# Designing a minibinder against a Leptolyngbyaceae four-helix bundle protein

The binder covers a mostly helical surface on a four-helix bundle protein from Leptolyngbyaceae. Leucines, valines and a tryptophan form a nonpolar patch, bordered by glutamates and a short loop.

Target sequence: MNHPFIISYRELRVYQAAIDLAVQVFEHSQTFPPEERELLTVPLLRAAQLVCVYVAQAWLRRRYHSAFIATLNQAEAEAAATQVWLELAVLGTYLDAEVGQELHHACRQVLMALDHLIEHAAA

Starting binder, 63 residues: MSDRSPADRYMRAYSERVRDPETRREMRRAIAADDLEEWFLVLGRHRGPELYRRTREVVRARR

The predicted pose of the binder on its target:
Amino acid sequence: MNHPFIISYRELRVYQAAIDLAVQVFEHSQTFPPEERELLTVPLLRAAQLVCVYVAQAWLRRRYHSAFIATLNQAEAEAAATQVWLELAVLGTYLDAEVGQELHHACRQVLMALDHLIEHAAA
Amino acid sequence: MSDRSPADRYMRAYSERVRDPETRREMRRAIAADDLEEWFLVLGRHRGPELYRRTREVVRARR
């Protein structure tokens, strides 16, 4: 069962949740108006994708406590930013309010998982 | 250094692209008041009656 060439962060539940979030955000954003591309759609996509990147980076830095925590904090900031961009998309009527609530909840679950990782490291 | 939120940056950048001076002025007032919902109501009025109606419904549901 040992696969030393496998990147273990891919087995993290929070990483899998962040990927699922980023995929859903991408799929729903395909119908956003082109005029919102630069100021809303791209920042939303980037924030959701950066959650994935920072989670992976934090895992690779896990032996260095302060770097691990700081990188998880960056993932938290991007998950929170994703929630803000989703709210703007709902206010602009580009995203259905119920879908916005579902994606916001998915962000909250990622934030909770990140908090659990930080609490474990702090102990 | 400015501690502006993503929403504040979005509103400011969008408002700079609006050509109608009255709409831009209303948007700037909403930004100064830190009133995200009013900013989107102004946007909806600018874009047309259907979008304004939908925006009003979204804003009302949040309250």

All structures and outcomes here are computed rather than measured, so experiments may tell a different story. Each design makes substitutions in the current lead, the best binder so far, and is compared with it.

## Y10F and V58L

Binder Y10, on helix 1, hydrogen-bonds to target E36 and lies against target L39, L40, W85 and L88. Binder V58, on helix 4, contacts target V90 and L91. If Y10F and V58L are applied together, predicted binding drops sharply.

The variant has no reliable placement on the target. Phenylalanine lacks the hydroxyl that makes the hydrogen bond, but either substitution could be responsible.

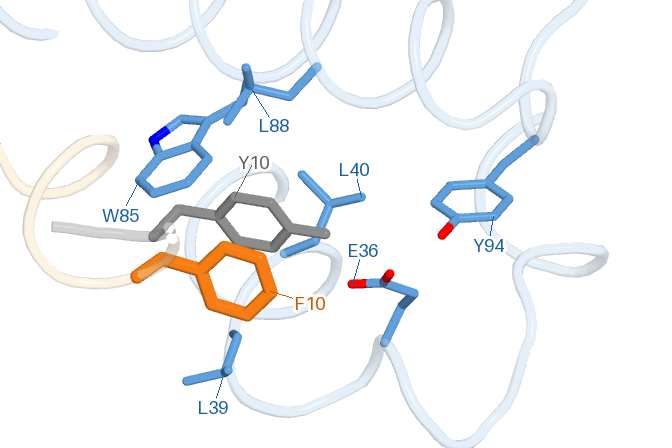
Y10F overlaid on the earlier pose near target E36, L39, W85 and L88, with the old side chain gray, the new one orange and target residues blue. The close-ups each come from a single predicted structure, whose polar contacts are dashed; only those that persist from model to model count as bonds in the text.

## F40A and R62Q

Binder F40, on helix 3, covers target L88, L91 and G92. Binder R62, on helix 4, forms a salt bridge with target E87 and touches L91. F40A with R62Q probably impairs binding severely, according to the model.

No dependable complex emerges. The design gives up both a large nonpolar ring and a charge pair, and their effects cannot be separated here.

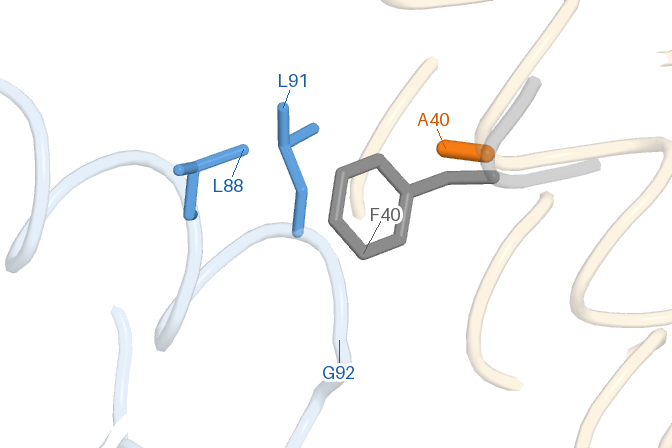
F40A beside target L88, L91 and G92.

## V58I

V58I adds one carbon to the binder side chain resting on target V90 and L91. Predicted binding strength seems level with the current lead.

Isoleucine keeps those contacts and also reaches target T93. The site apparently has room for it, but an added contact need not bring a gain. The starting binder remains the lead.

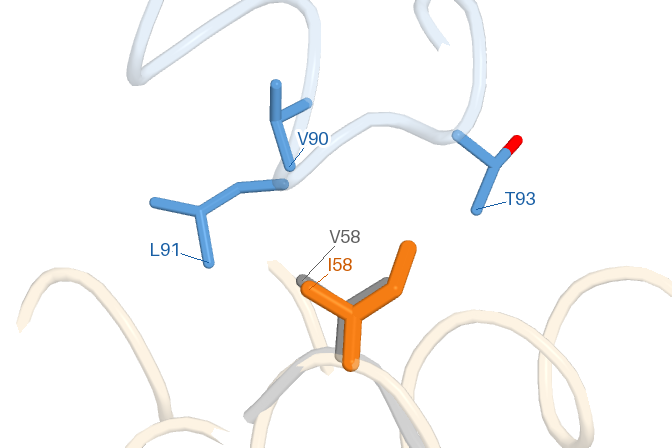
V58I beside target V90, L91 and T93.

## Y10F and V58I

This design pairs Y10F, at the binder's hydrogen bond to target E36, with V58I, next to target V90 and L91. The pair is predicted to weaken the interaction greatly.

The model cannot settle on a bound arrangement. Since V58I alone is neutral, Y10F is the likely cause, which suggests that the hydroxyl matters even when the ring is kept.

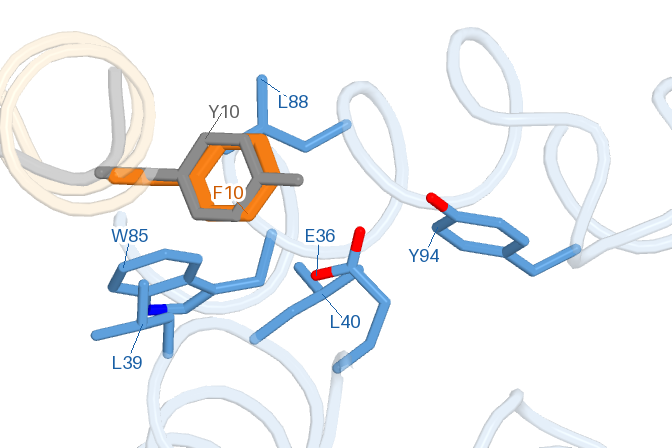
Y10F overlaid on the earlier pose, with target E36, L39, L40, W85 and L88.

## Y14L and L43F

Binder Y14, on helix 1, leans against target E36 and L39, while binder L43, on helix 3, only grazes target Y94. In the prediction, Y14L with L43F seems to hurt binding badly.

The binder's position becomes uncertain. Leucine may be a poor neighbor for the glutamate, or phenylalanine may crowd its surroundings, but neither is tested alone.

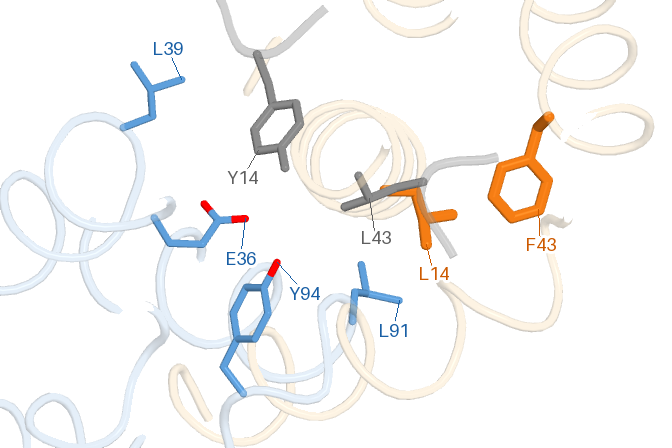
Y14L and L43F overlaid on the earlier pose, with target E36, L39, L91 and Y94.

## P6L and V58I

Binder P6, on helix 1, touches target V84 and W85, and binder V58 touches target V90 and L91. If P6L and V58I are applied, predicted binding goes up.

L6 keeps the proline's contacts and extends to target A81, while I58 again reaches target T93. The gain comes despite the loss of a salt bridge between binder R47 and target E35. Because V58I alone changes little, P6L probably supplies the benefit by covering more nonpolar surface. Both substitutions carry forward in the new lead.

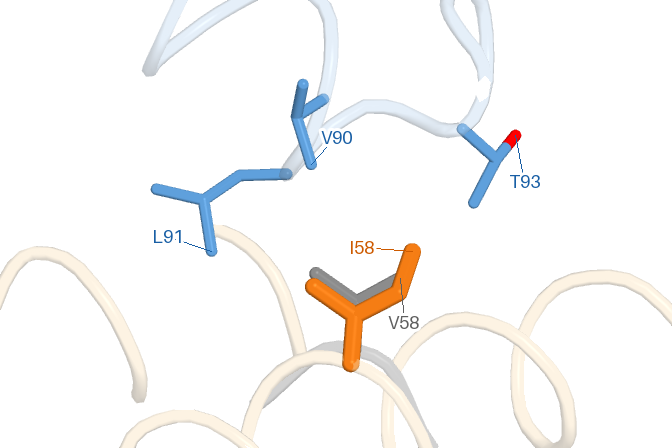
V58I with target V90, L91 and T93.

## F40R

F40R puts a charged side chain where the binder's ring covers target L88, L91 and G92. It probably impairs binding heavily, by the model's estimate.

No trustworthy bound structure results. This single substitution isolates position 40: leucines offer nothing to offset a buried charge, so a nonpolar side chain likely suits the site better.

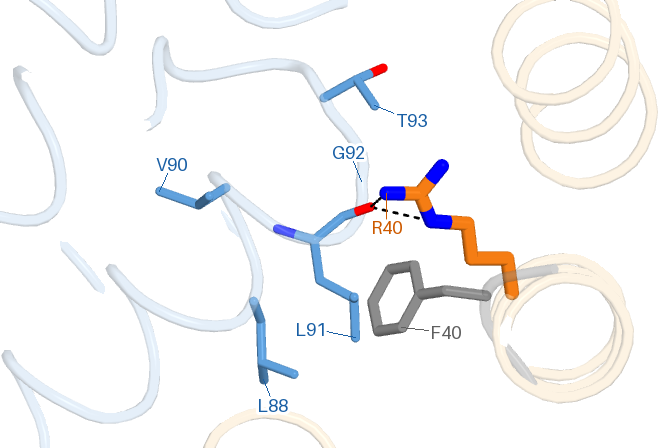
F40R near target L88, V90, L91, G92 and T93.

## R17I

Binder R17, on helix 1, forms a salt bridge with target E38 and rests against L39. Predicted binding strength for the R17I variant seems far lower than for the current lead.

The model finds no convincing way to dock it. Isoleucine is shorter and uncharged, so it probably cannot match arginine's reach across the leucine toward the acidic rim.

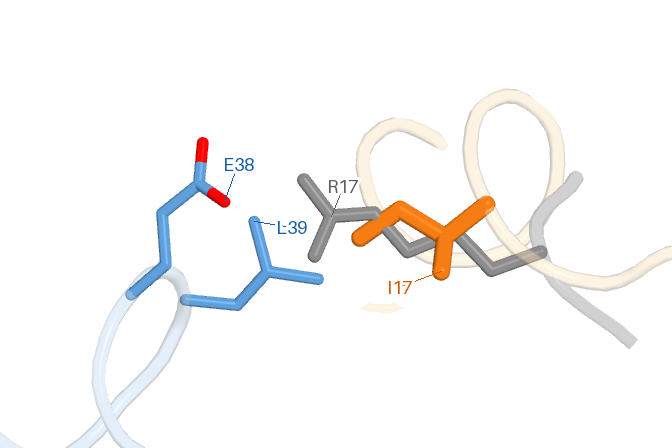
R17I overlaid on the earlier pose, with target E38 and L39.

## Y10F and R62M

Y10F alters the binder's hydrogen-bond partner for target E36, and R62M alters its salt-bridge partner for target E87. Together they are expected to weaken the interaction drastically.

The bound geometry is unresolved. Both replacements keep nonpolar bulk but lose a polar group. Y10F is already suspect, so this says little about methionine itself.

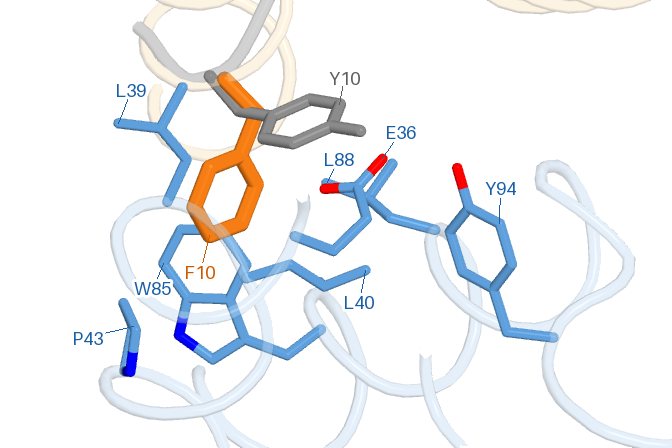
Y10F overlaid on the earlier pose, among target E36, L39, L40, W85 and L88.

## D3V and F40Q

Binder D3, in a loop, touches target V84, and binder F40 covers target L88, L91 and G92. D3V with F40Q seems to hurt predicted binding a great deal.

The complex cannot be modelled with confidence. A polar glutamine on the leucine patch would fit the lesson of F40R, although D3V may contribute.

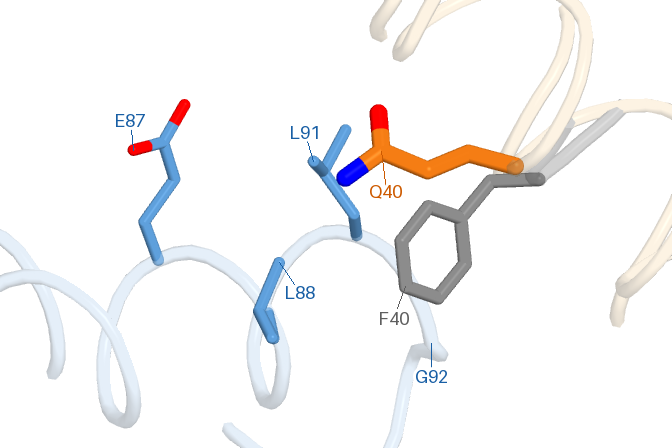
F40Q overlaid on the earlier pose, with target E87, L88, L91 and G92.

## L36P and F40V

Binder L36 and F40, a turn apart on helix 3, both contact target L88 and L91. If L36P and F40V are applied, computed binding falls steeply.

No clear binding mode remains. Proline can disrupt a helix, and valine covers much less surface than phenylalanine. Either could explain the result.

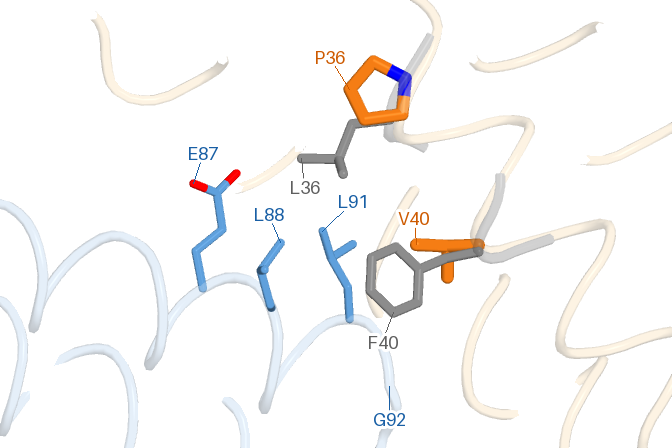
L36P and F40V overlaid on the earlier pose, near target L88, L91 and G92.

## R47H and V59F

In the current lead, binder R47, on helix 3, hydrogen-bonds to the backbone of target G92 and lies against Y94. Binder V59, on helix 4, just brushes target L91. The model suggests that R47H with V59F impairs binding substantially.

Its placement is unreliable. Histidine may be too short to reach the backbone, or phenylalanine too bulky for its site.

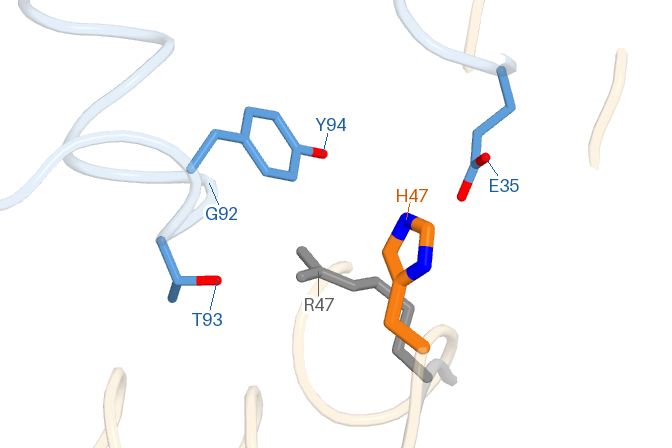
R47H overlaid on the earlier pose, with target E35, G92, T93 and Y94.

## L6R

Binder L6 sits against target A81, V84 and W85. Modelled binding strength for the L6R variant seems much lower than for the current lead.

The prediction yields no credible complex. Proline and leucine are both accommodated here, so the likely problem is placing a long, charged side chain on a nonpolar patch.

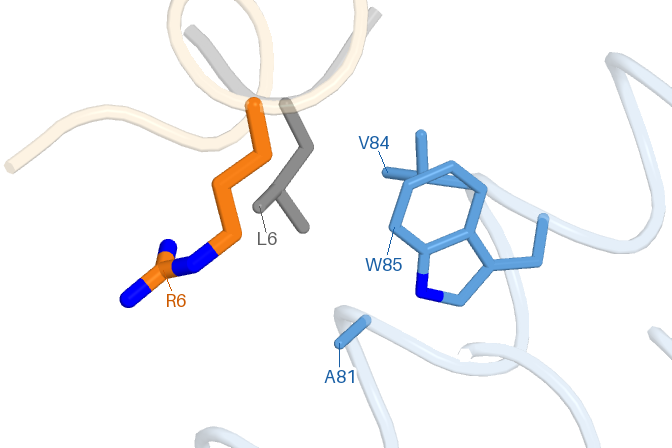
L6R overlaid on the earlier pose, with target A81, V84 and W85.

## R62G

R62G removes the binder side chain that pairs with target E87 and touches L91. This substitution is predicted to weaken the interaction markedly.

The binder has no well-defined position. Losing both contacts is a plausible cause, consistent with the designs containing R62Q and R62M, though glycine may also loosen the end of the helix.

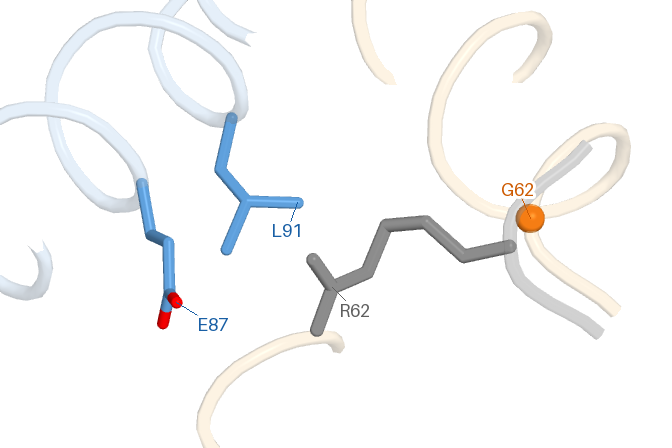
R62G beside target E87 and L91.

## Y14R

Y14R places a positive charge where the binder's tyrosine leans on target E36 and L39. It seems to help binding in the prediction.

R14 keeps both contacts and adds a salt bridge with target E36. Arginine probably suits this boundary because its carbon chain can lie along the leucine while its tip meets the glutamate, a pairing unavailable in the earlier Y14L design. Y14R carries forward in the new lead.

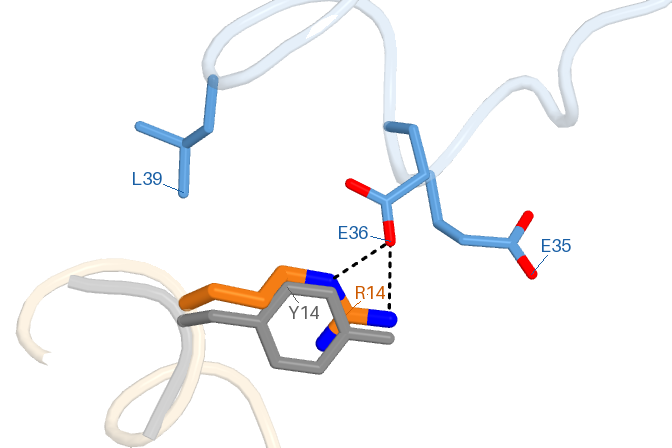
Y14R with target E35, E36 and L39.

## Y10V

Binder Y10 now hydrogen-bonds to target E36 and contacts target L39, W85 and L88. If Y10V is applied, expected binding goes down sharply.

The model offers no firm placement. Valine lacks both ring and hydroxyl. Together with the Y10F designs, this suggests that the site needs tyrosine's polar tip, and probably its reach.

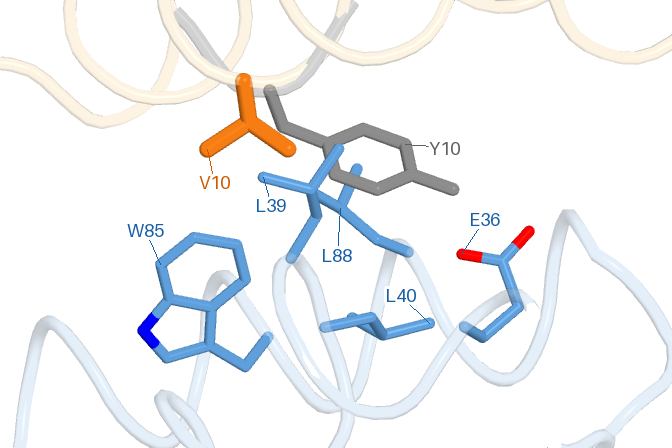
Y10V overlaid on the earlier pose, with target E36, L39, L40, W85 and L88.

## R53E

R53E reverses the charge of a binder residue on helix 4 that has no persistent contact with the target. It probably makes little difference to predicted binding.

E53 makes no lasting contact either, which likely explains the tolerance. The substitution is not carried forward.

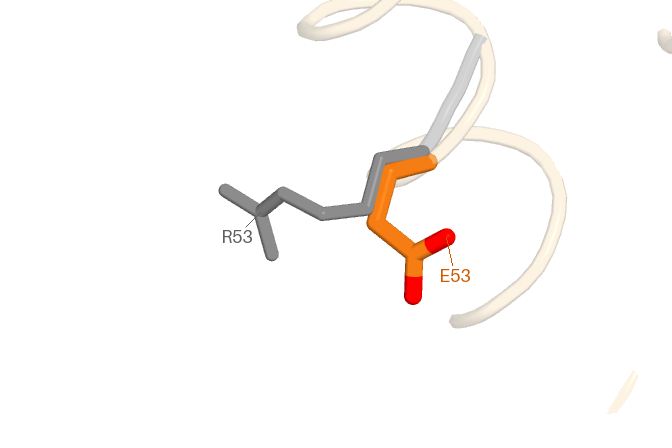
R53E, with no target residue close enough to be drawn.

## The resulting binder

The best design overall carries P6L, Y14R and V58I. It has a confidently modelled interface and is predicted to bind far better than the starting binder.

Final sequence: MSDRSLADRYMRARSERVRDPETRREMRRAIAADDLEEWFLVLGRHRGPELYRRTREIVRARR

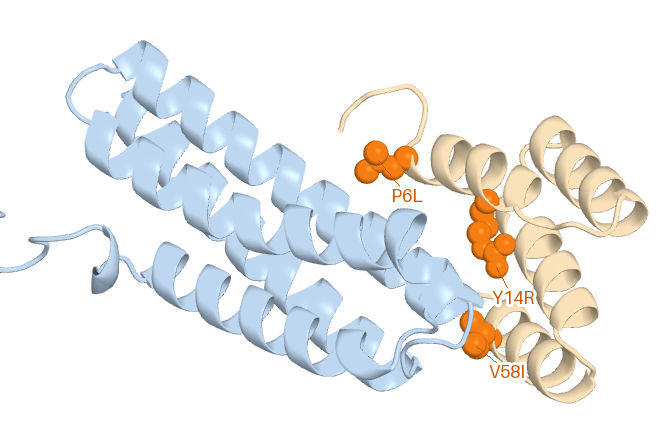
The whole final complex, with the target pale blue, the binder pale orange and side chains that differ from the start as orange spheres.

## What this target wants from a binder

The predictions favor nonpolar side chains over the central patch: leucine at binder position 6 against target A81, V84 and W85, and phenylalanine at position 40 over target L88, L91 and G92. Binder A7 and L36 also cover target L88, though neither is tested alone. Binder position 58 accepts valine or isoleucine beside target V90 and L91.

Toward the acidic rim, they favor long side chains that combine nonpolar contact with a polar tip. Binder Y10 and R14 engage target E36, and binder R62 pairs with target E87. Binder R17 is also preferred to isoleucine, although the final model shows only its contact with target L39, without the E38 salt bridge. Binder R47 and R54 meet the target loop at Y94 and T93, but their individual importance is untested.

The predictions argue against arginine at binder positions 6 and 40, removing the hydroxyl at position 10, and trading the arginines at 17 and 62 for short, uncharged residues.